# Side-chain replacements in a nanobody against an Agrobacterium toxin

The target, a toxin from Agrobacterium: MRAYRLTPKAQIDLELIWDYTEKSWGVSQAEVYVQSIRKTLEGLADGSVISQSAEHIRKKYRKSLIGSHIIFFKENNNAVEVVRILHHRMDTSRL

The starting nanobody, numbered sequentially rather than by an antibody scheme: QVQLQESGGGLVQAGGSLRLSCAASGNISSIRAMGWYRQAPGKEREFVAAILRRGRIVYADSVKGRFTISRDNAKNTVYLQMNSLKPEDTAVYYCASDNDLYWGQGTQVTVSS

Structure prediction before any mutation:
Amino acid sequence: MRAYRLTPKAQIDLELIWDYTEKSWGVSQAEVYVQSIRKTLEGLADGSVISQSAEHIRKKYRKSLIGSHIIFFKENNNAVEVVRILHHRMDTSRL
Amino acid sequence: QVQLQESGGGLVQAGGSLRLSCAASGNISSIRAMGWYRQAPGKEREFVAAILRRGRIVYADSVKGRFTISRDNAKNTVYLQMNSLKPEDTAVYYCASDNDLYWGQGTQVTVSS
Repeated sequence: MRAYRLTPKAQIDLELIWDYTEKSWGVSQAEVYVQSIRKTLEGLADGSVISQSAEHIRKKYRKSLIGSHIIFFKENNNAVEVVRILHHRMDTSRL
Repeated sequence: QVQLQESGGGLVQAGGSLRLSCAASGNISSIRAMGWYRQAPGKEREFVAAILRRGRIVYADSVKGRFTISRDNAKNTVYLQMNSLKPEDTAVYYCASDNDLYWGQGTQVTVSS
């Protein structure tokens, strides 16, 4: 079974999402939301979550929407590499 | 709006050390992370290191053990201490806030062999 891993940038993205969500709606909501992102990442890795091509932005990139965020990732036979987790309204030049 | 100003770049011999500074101004209360990226000629900009408001530090694998990020909250300044420099560390180093939301102008670091 494939696993997922976060690049350093994606790790920071996820922590910033937690901080923003906690500040805006409290710890319980931040835990629920970040857990939903982690479950989506698990589903991307095992193939149970459908993703879309993002190759118009970057070669070999895929994307998946979760809540207000888009997960950008690459994949190979062994792993899903999460490159960024960006708010859906953010400029994709930040990829 | 946040403004970032880098300083401390220059020419240094391989094995040497250099310290970069990034001073933040403007709406600094909104900054949740500060960090460093670099871009060598012909290559994409890459992550180097970041320090989050709560104090967590993240490094790229290529610089772990050689580079140290630190912060002076009283001065709203982040430092990158670069030790054991190699020619492949040659790049323009950019300060960034919130992973890559705001950018400084960049400071050149050149490591000669």

All structures and effects on binding described here were computed, not measured.

## Step 1

The binder received histidine in place of Tyr59, histidine in place of Asn99 and proline in place of Asp100. Against the starting design, the prediction was worse.

In the binder's CDR3 loop, Asn99 had hydrogen-bonded to the target's Asp13 and Lys9 backbone, while Asp100 formed salt bridges with the target's Lys9, Arg84 and Arg94. The variant could not be placed reliably. Proline cannot pair with positive charges, a plausible cost, and the starting design remained the running best.

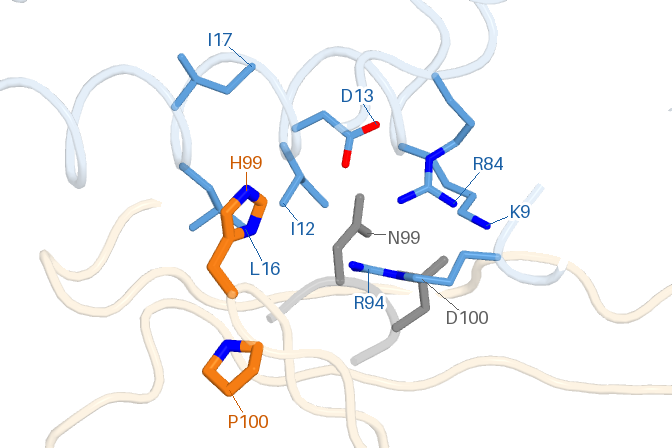
His99 and Pro100, laid onto the earlier pose near target Lys9, Asp13, Arg84 and Arg94, with old side chains gray, new ones orange and target residues blue. Each close-up shows one of several predicted models, with close polar atoms joined by dashes; the description keeps to bonds found in a majority of the models.

## Step 2

Phenylalanine in place of Ser29 and asparagine in place of Asp98 put the binder far above the running best in predicted binding.

The contacts did not explain this. Binder position 29, in CDR1, made no lasting contact in either form, and position 98, in CDR3, only grazed the target's Leu16 and Arg94 before and after. The binder's Arg32 even lost its packing against that leucine. Both replacements were carried forward.

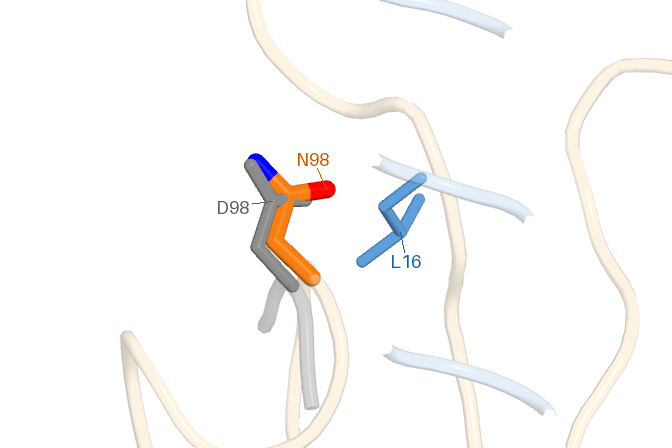
Asparagine in place of Asp98, beside target Leu16.

## Step 3

This variant had tyrosine in place of Phe29, isoleucine in place of Arg32 and tyrosine in place of Leu101. The computed verdict was an impaired binder.

The binder's Ile32 exchanged a salt bridge with the target's Asp19 for packing against Leu16 and Asp19. Its Tyr101 rested on target Arg94, and its Tyr29 grazed target Lys23. Elsewhere, salt bridges from binder Arg54 to target Asp19 and binder Asp100 to target Lys9 disappeared. The losses may have outweighed the new packing, and nothing was kept.

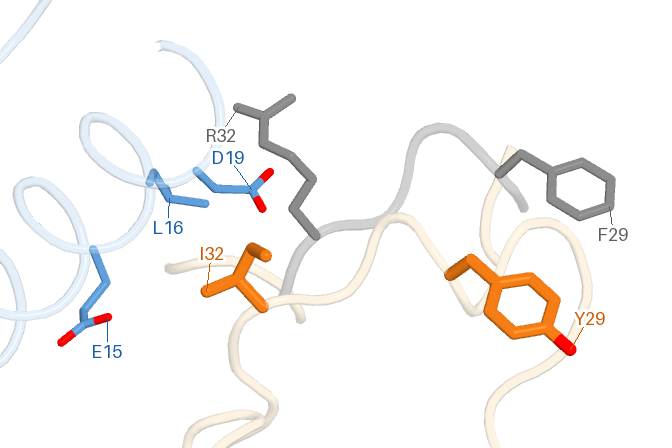
Isoleucine in place of Arg32 and tyrosine in place of Phe29, with target Glu15, Leu16 and Asp19.

## Step 4

With tyrosine in place of Phe29 and threonine in place of Ile57, the binder's engagement with the target was expected to stay about the same.

Neither binder position held a consistent contact before or after, which probably explained the tolerance. The binder's Arg32 came near the target's similarly charged Lys23, without evident cost. The running best was unchanged.

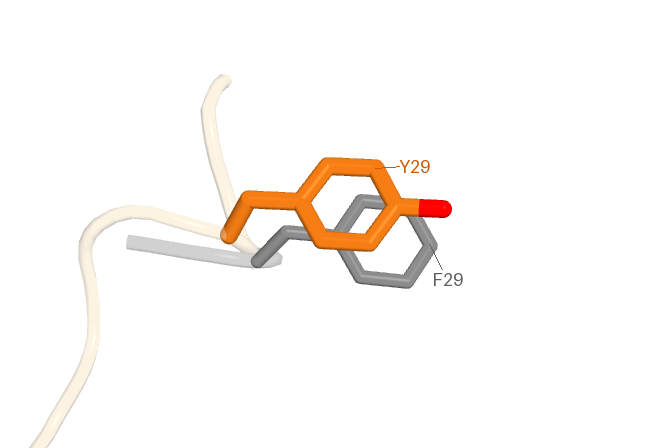
Tyrosine in place of Phe29, with no target residue near enough to draw.

## Step 5

For isoleucine in place of Arg32, serine in place of Arg54 and leucine in place of Val58, the predicted effect on binding was favorable.

The binder's Ile32 gave up the salt bridge to target Asp19 but lay against Glu15, Leu16 and Asp19. In CDR2, the longer Leu58 added the target's Gln11 to valine's contacts with Pro8 and Ile12. Binder Ser54 abandoned arginine's contacts with target Trp18, Asp19 and Glu22, and the binder's Arg56 and Asp100 each lost a salt bridge.

Broader nonpolar packing along the target helix apparently compensated, although no single replacement could be credited. All three were carried forward.

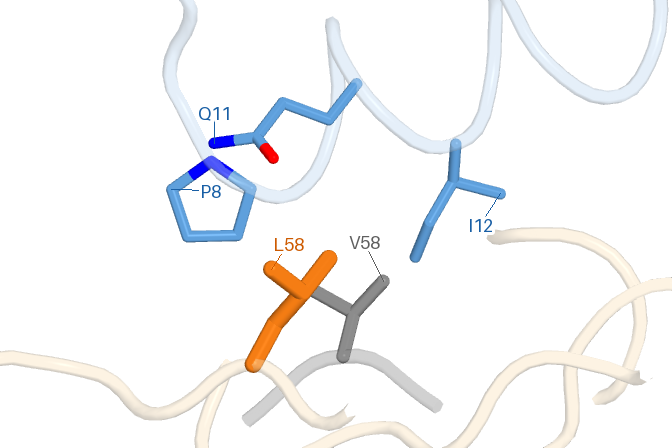
Leucine in place of Val58, with target Pro8, Gln11 and Ile12.

## Step 6

The binder took proline in place of Leu52, glutamine in place of Arg56, glutamate in place of Asn99 and tryptophan in place of Asp100. Compared with the running best, it was predicted to be far worse.

No dependable pose emerged. Binder Trp100 could not reproduce aspartate's salt bridges to target Arg84 and Arg94, and Glu99 put a negative charge where asparagine had bonded to the target's Asp13. Either could have contributed, and the set was dropped.

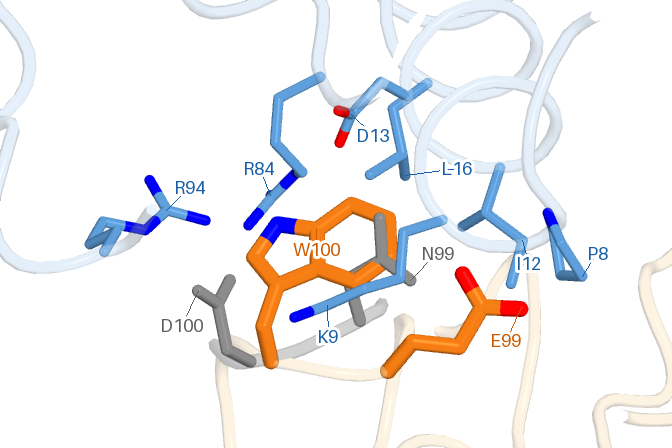
Glu99 and Trp100, laid onto the earlier pose near target Lys9, Asp13, Arg84 and Arg94.

## Step 7

Arginine in place of Phe29, threonine in place of Arg56 and histidine in place of Leu58 left the binder far below the running best in the modelling.

The binder's short Thr56 lost the hydrogen bond to target Gln11. Its His58 still touched Gln11 but no longer Pro8 or Ile12, suggesting that a polar ring suited this nonpolar patch poorly. Binder Arg29 found no stable partner. None was retained.

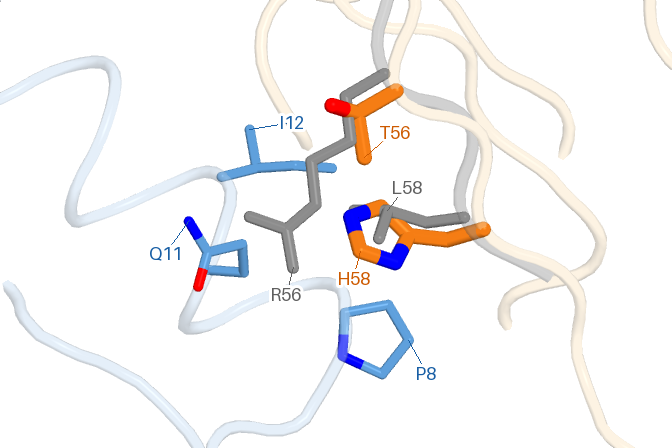
Histidine in place of Leu58 and threonine in place of Arg56, with target Pro8, Gln11 and Ile12.

## Step 8

This variant carried tyrosine in place of Phe29, isoleucine in place of Leu52, threonine in place of Ile57 and tyrosine in place of Leu101. The predicted verdict was an improved binder.

The binder's Ile52, branched nearer the backbone than leucine, kept contact with target Glu15 and added Ile12. Its Tyr101 settled against target Leu16, where leucine had made no lasting contact, and its Arg56 regained a salt bridge to target Glu15.

The replacements at 29 and 57 had been neutral together in step 4, so the new packing at 52 and 101 was the likelier cause. Tyr101 had met target Arg94 instead in step 3, so its role seemed to depend on context. All four joined the running best.

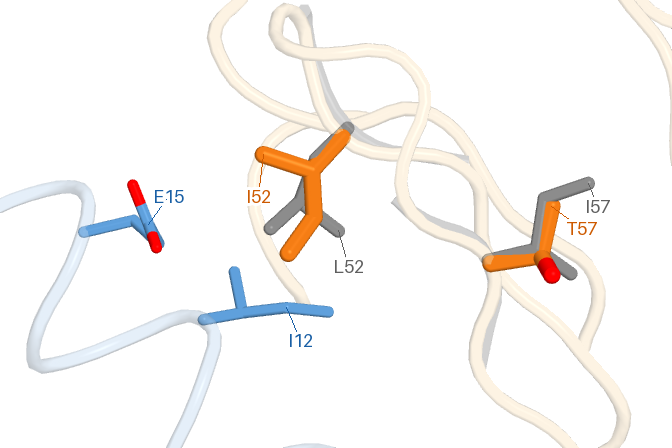
Isoleucine in place of Leu52 and threonine in place of Ile57, with target Ile12 and Glu15.

## Step 9

With threonine in place of Ile32, valine in place of Ala33, tryptophan in place of Arg56 and aspartate in place of Leu58, the binder's engagement was expected to be severely impaired.

Its position on the target became uncertain. Binder Asp58 brought charge to the patch around target Pro8 and Ile12, and Trp56 could not form a salt bridge with target Glu15. Both were plausible liabilities, and the variant was discarded.

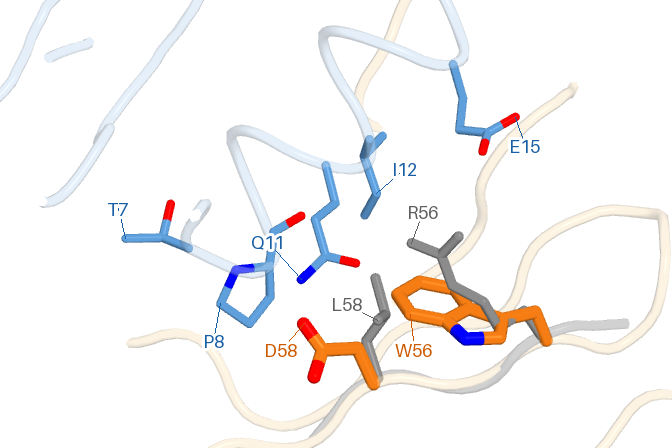
Asp58 and Trp56, laid onto the earlier pose near target Pro8, Gln11, Ile12 and Glu15.

## Step 10

For proline in place of Tyr29, isoleucine in place of Leu58 and glutamate in place of Asn99, the computed effect on binding was strongly unfavorable.

There was no trustworthy pose to inspect. As in step 6, binder Glu99 may have been repelled by target Asp13, though proline could also have distorted CDR1. The running best stood.

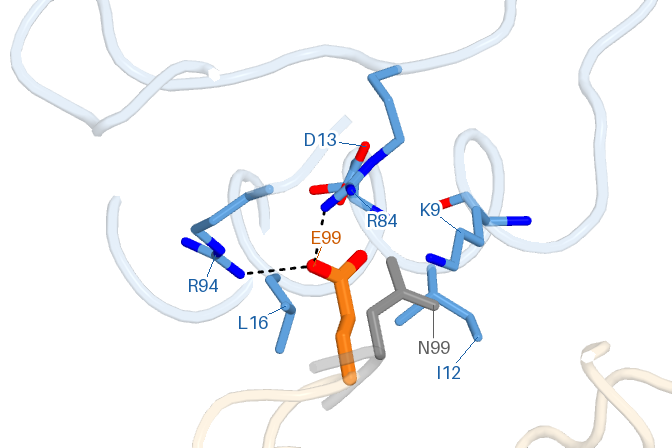
Glutamate in place of Asn99, with target Lys9, Ile12 and Asp13.

## Step 11

The binder received glutamine in place of Tyr29, valine in place of Ile32, leucine in place of Tyr59 and aspartate in place of Asn99. Against the running best, the prediction was far worse.

Binder Asp99 left the target's Lys9, Ile12 and Asp13 for salt bridges with Arg84 and Arg94. The smaller Val32 retained only target Leu16. Binder Ala33 and Ile52 lost target Ile12, and Arg56 lost its bond to target Gln11. New salt bridges apparently could not repay a looser hold on the helix, and nothing was kept.

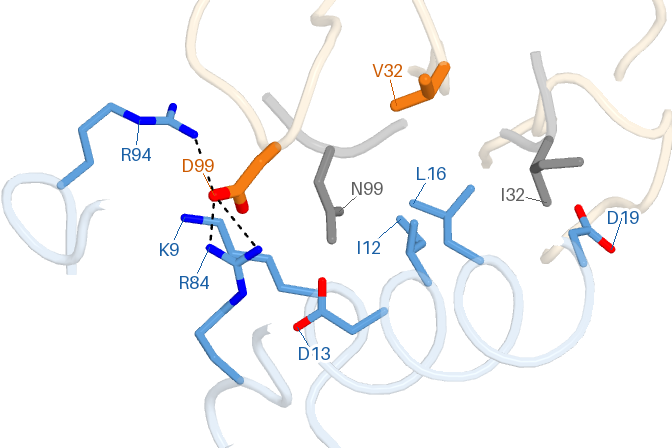
Aspartate in place of Asn99 and valine in place of Ile32, with target Asp13, Leu16, Arg84 and Arg94.

## Step 12

Proline in place of Ala50, aspartate in place of Arg56, tryptophan in place of Tyr59 and tyrosine in place of Asn98 ranked the binder far below the running best in predicted binding.

No reliable arrangement was found. Binder Asp56 reversed the charge facing target Glu15, and Tyr98 added bulk where asparagine had rested on target Leu16. Repulsion or crowding could have contributed, and the set was dropped.

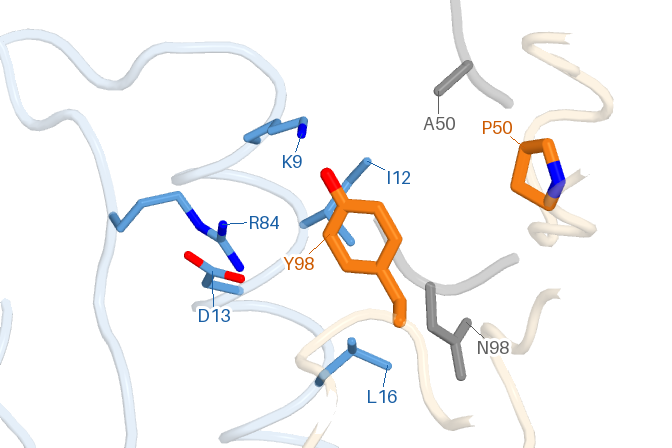
Tyrosine in place of Asn98 and proline in place of Ala50, with target Ile12, Asp13 and Leu16.

## Step 13

This variant had arginine in place of Ala50, histidine in place of Asn99 and glutamine in place of Asp100. The computed verdict was a greatly impaired binder.

It docked differently. Binder Arg50 met target Trp18, His99 lay against the target's Leu14, Glu15 and Trp18, and Gln100 hydrogen-bonded to the target's Glu31 and Arg38. These contacts seemed a poor substitute for CDR3's original polar anchors. The running best remained.

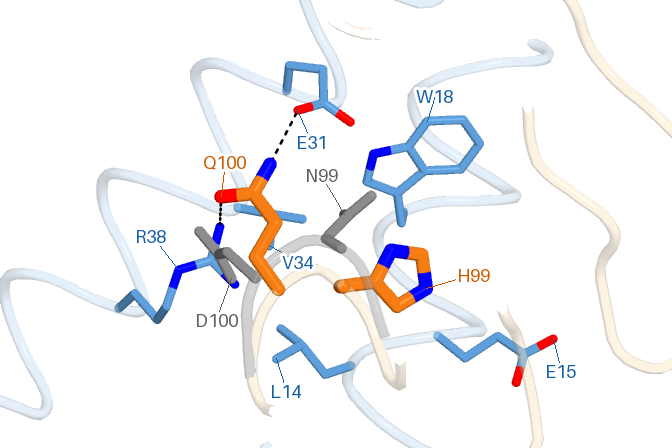
His99 and Gln100 with target Leu14, Trp18, Glu31 and Arg38, the old binder laid onto the new pose.

## Step 14

With proline in place of Ile52, glutamine in place of Arg56, serine in place of Asp100 and methionine in place of Tyr101, engagement was expected to be much weaker.

The variant had no convincing pose. It removed the binder charges that had paired with target Glu15 on one side and Arg84 and Arg94 on the other, possibly releasing both edges of the interface. It was not retained.

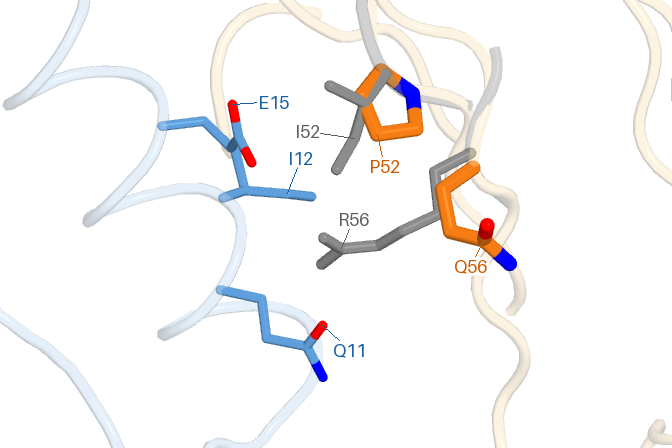
Gln56 and Pro52, laid onto the earlier pose near target Gln11, Ile12 and Glu15.

## Step 15

For proline in place of Ile32 and lysine in place of Tyr101, the predicted effect on binding was strongly unfavorable.

The pose shifted. Binder Pro32 kept target Leu16 but lost Glu15 and Asp19, while Lys101 left that leucine for the target's positively charged Arg94. Salt bridges from binder Glu44 to target Arg58 and binder Arg53 to target Asp19 broke. Contacts gained in CDR2 apparently did not compensate, and both replacements were dropped.

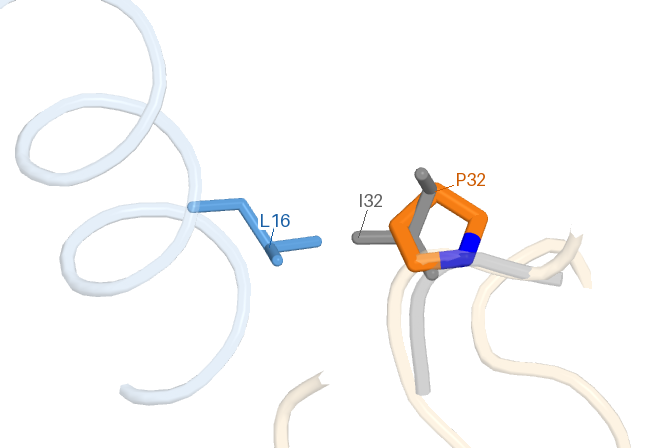
Proline in place of Ile32 beside target Leu16, the old binder laid onto the new pose.

## Step 16

The binder took asparagine in place of Ala33, valine in place of Ile52, arginine in place of Leu58 and glycine in place of Asp100. Beside the running best, it was modelled as far worse.

It could not be docked with confidence. Binder positions 33, 52 and 58 had all touched target Ile12, so making them polar, smaller or charged may have dismantled that nonpolar cluster. Gly100 also removed a charged anchor. Nothing was carried forward.

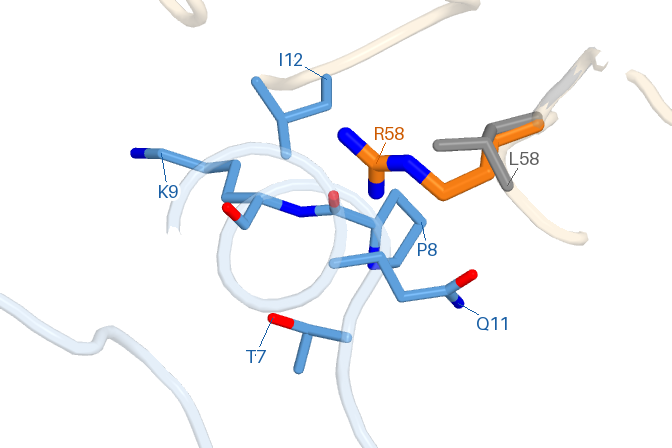
Arginine in place of Leu58, laid onto the earlier pose near target Pro8, Gln11 and Ile12.

## Step 17

Valine in place of Ile52 and proline in place of Asn98 put predicted binding far below that of the running best.

The pose was unresolved. Binder Val52 offered one carbon less to the target's Ile12 and Glu15, while Pro98 may have bent the backbone leading into Asn99 and Asp100. The two effects could not be separated, and neither replacement was kept.

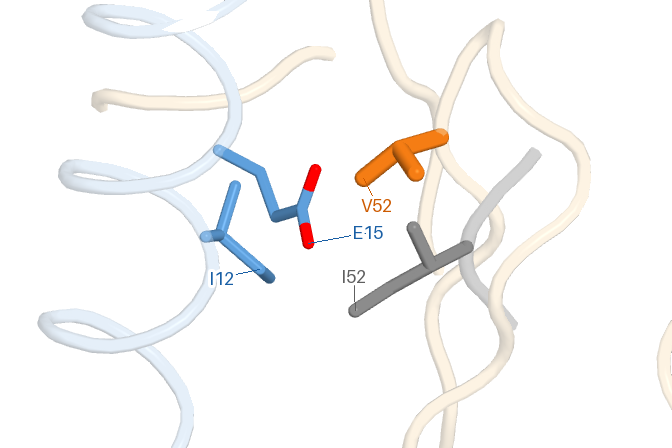
Valine in place of Ile52, with target Ile12 and Glu15.

## Step 18

This variant carried aspartate in place of Ile52, tyrosine in place of Arg53, phenylalanine in place of Leu58 and alanine in place of Tyr101. The predicted verdict was a severely impaired binder.

No firm pose resulted. Binder Asp52 probably suited neither the target's nonpolar Ile12 nor its acidic Glu15. Tyr53 removed a positive charge near target Lys23 but also the partner of target Asp19, and Ala101 removed the ring on target Leu16. The running best was unchanged.

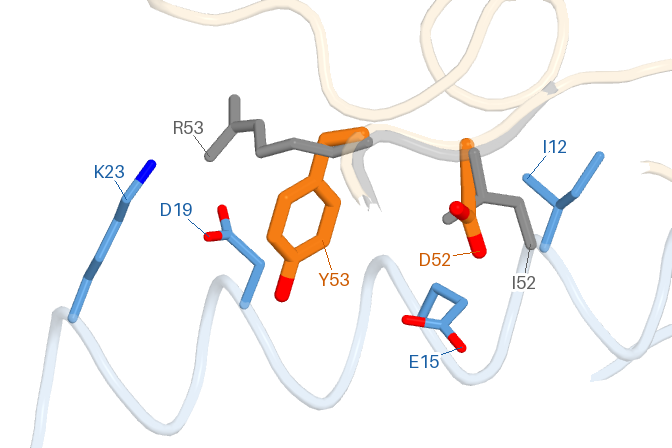
Tyr53 and Asp52, laid onto the earlier pose near target Ile12, Glu15, Asp19 and Lys23.

## Step 19

With valine in place of Tyr29, proline in place of Ile52, leucine in place of Arg56 and glutamate in place of Asn99, engagement was expected to be greatly impaired.

The binder found no reliable placement. Its Leu56 could offer no polar bonds to target Gln11 or Glu15, and Pro52 and Glu99 had each appeared in earlier variants with unresolved poses. The set was discarded.

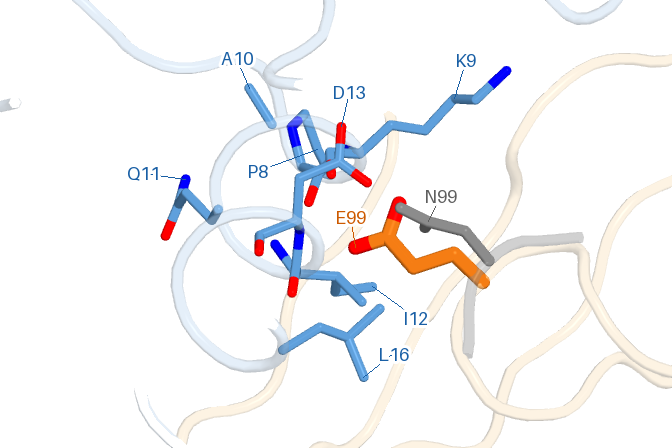
Glutamate in place of Asn99, laid onto the earlier pose near target Lys9, Ile12 and Asp13.

## What the predictions favored

The best design overall came from step 8, with a confidently modelled interface and predicted binding far better than at the start.

Its sequence: QVQLQESGGGLVQAGGSLRLSCAASGNIYSIIAMGWYRQAPGKEREFVAAIIRSGRTLYADSVKGRFTISRDNAKNTVYLQMNSLKPEDTAVYYCASNNDYYWGQGTQVTVSS

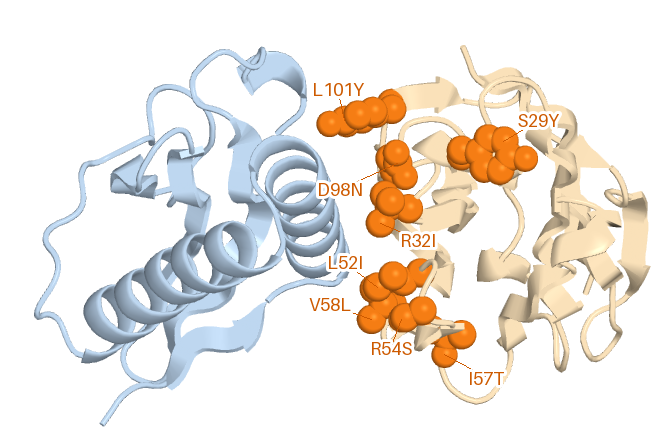
The final complex, with the target pale blue, the binder pale orange and side chains differing from the start as orange spheres.

The predictions favored close nonpolar packing along the target helix from Pro8 to Asp19. The binder's Ala33, Ile52 and Leu58 surrounded target Ile12, while its Ile32, Asn98 and Tyr101 covered target Leu16. Framework residues Tyr37 and Phe47 rested on the target's Lys9 and Pro8.

Around this core, they favored matched polar partners: a neutral amide at binder position 99 for the target's Asp13 and Lys9 backbone, an acid at 100 for target Arg84 and Arg94, and arginine at 56 for target Gln11 and Glu15. Binder Arg53 paired with target Asp19, and binder Glu44 with target Arg58. Arginines at binder positions 32 and 54 were dispensable.

Because replacements always came in groups, individual blame remained an inference. Still, the predictions argued against prolines in the binder's loops, charges at 52 or 58, smaller side chains at 32 or 52, and the loss of Arg56, Asn99 or Asp100.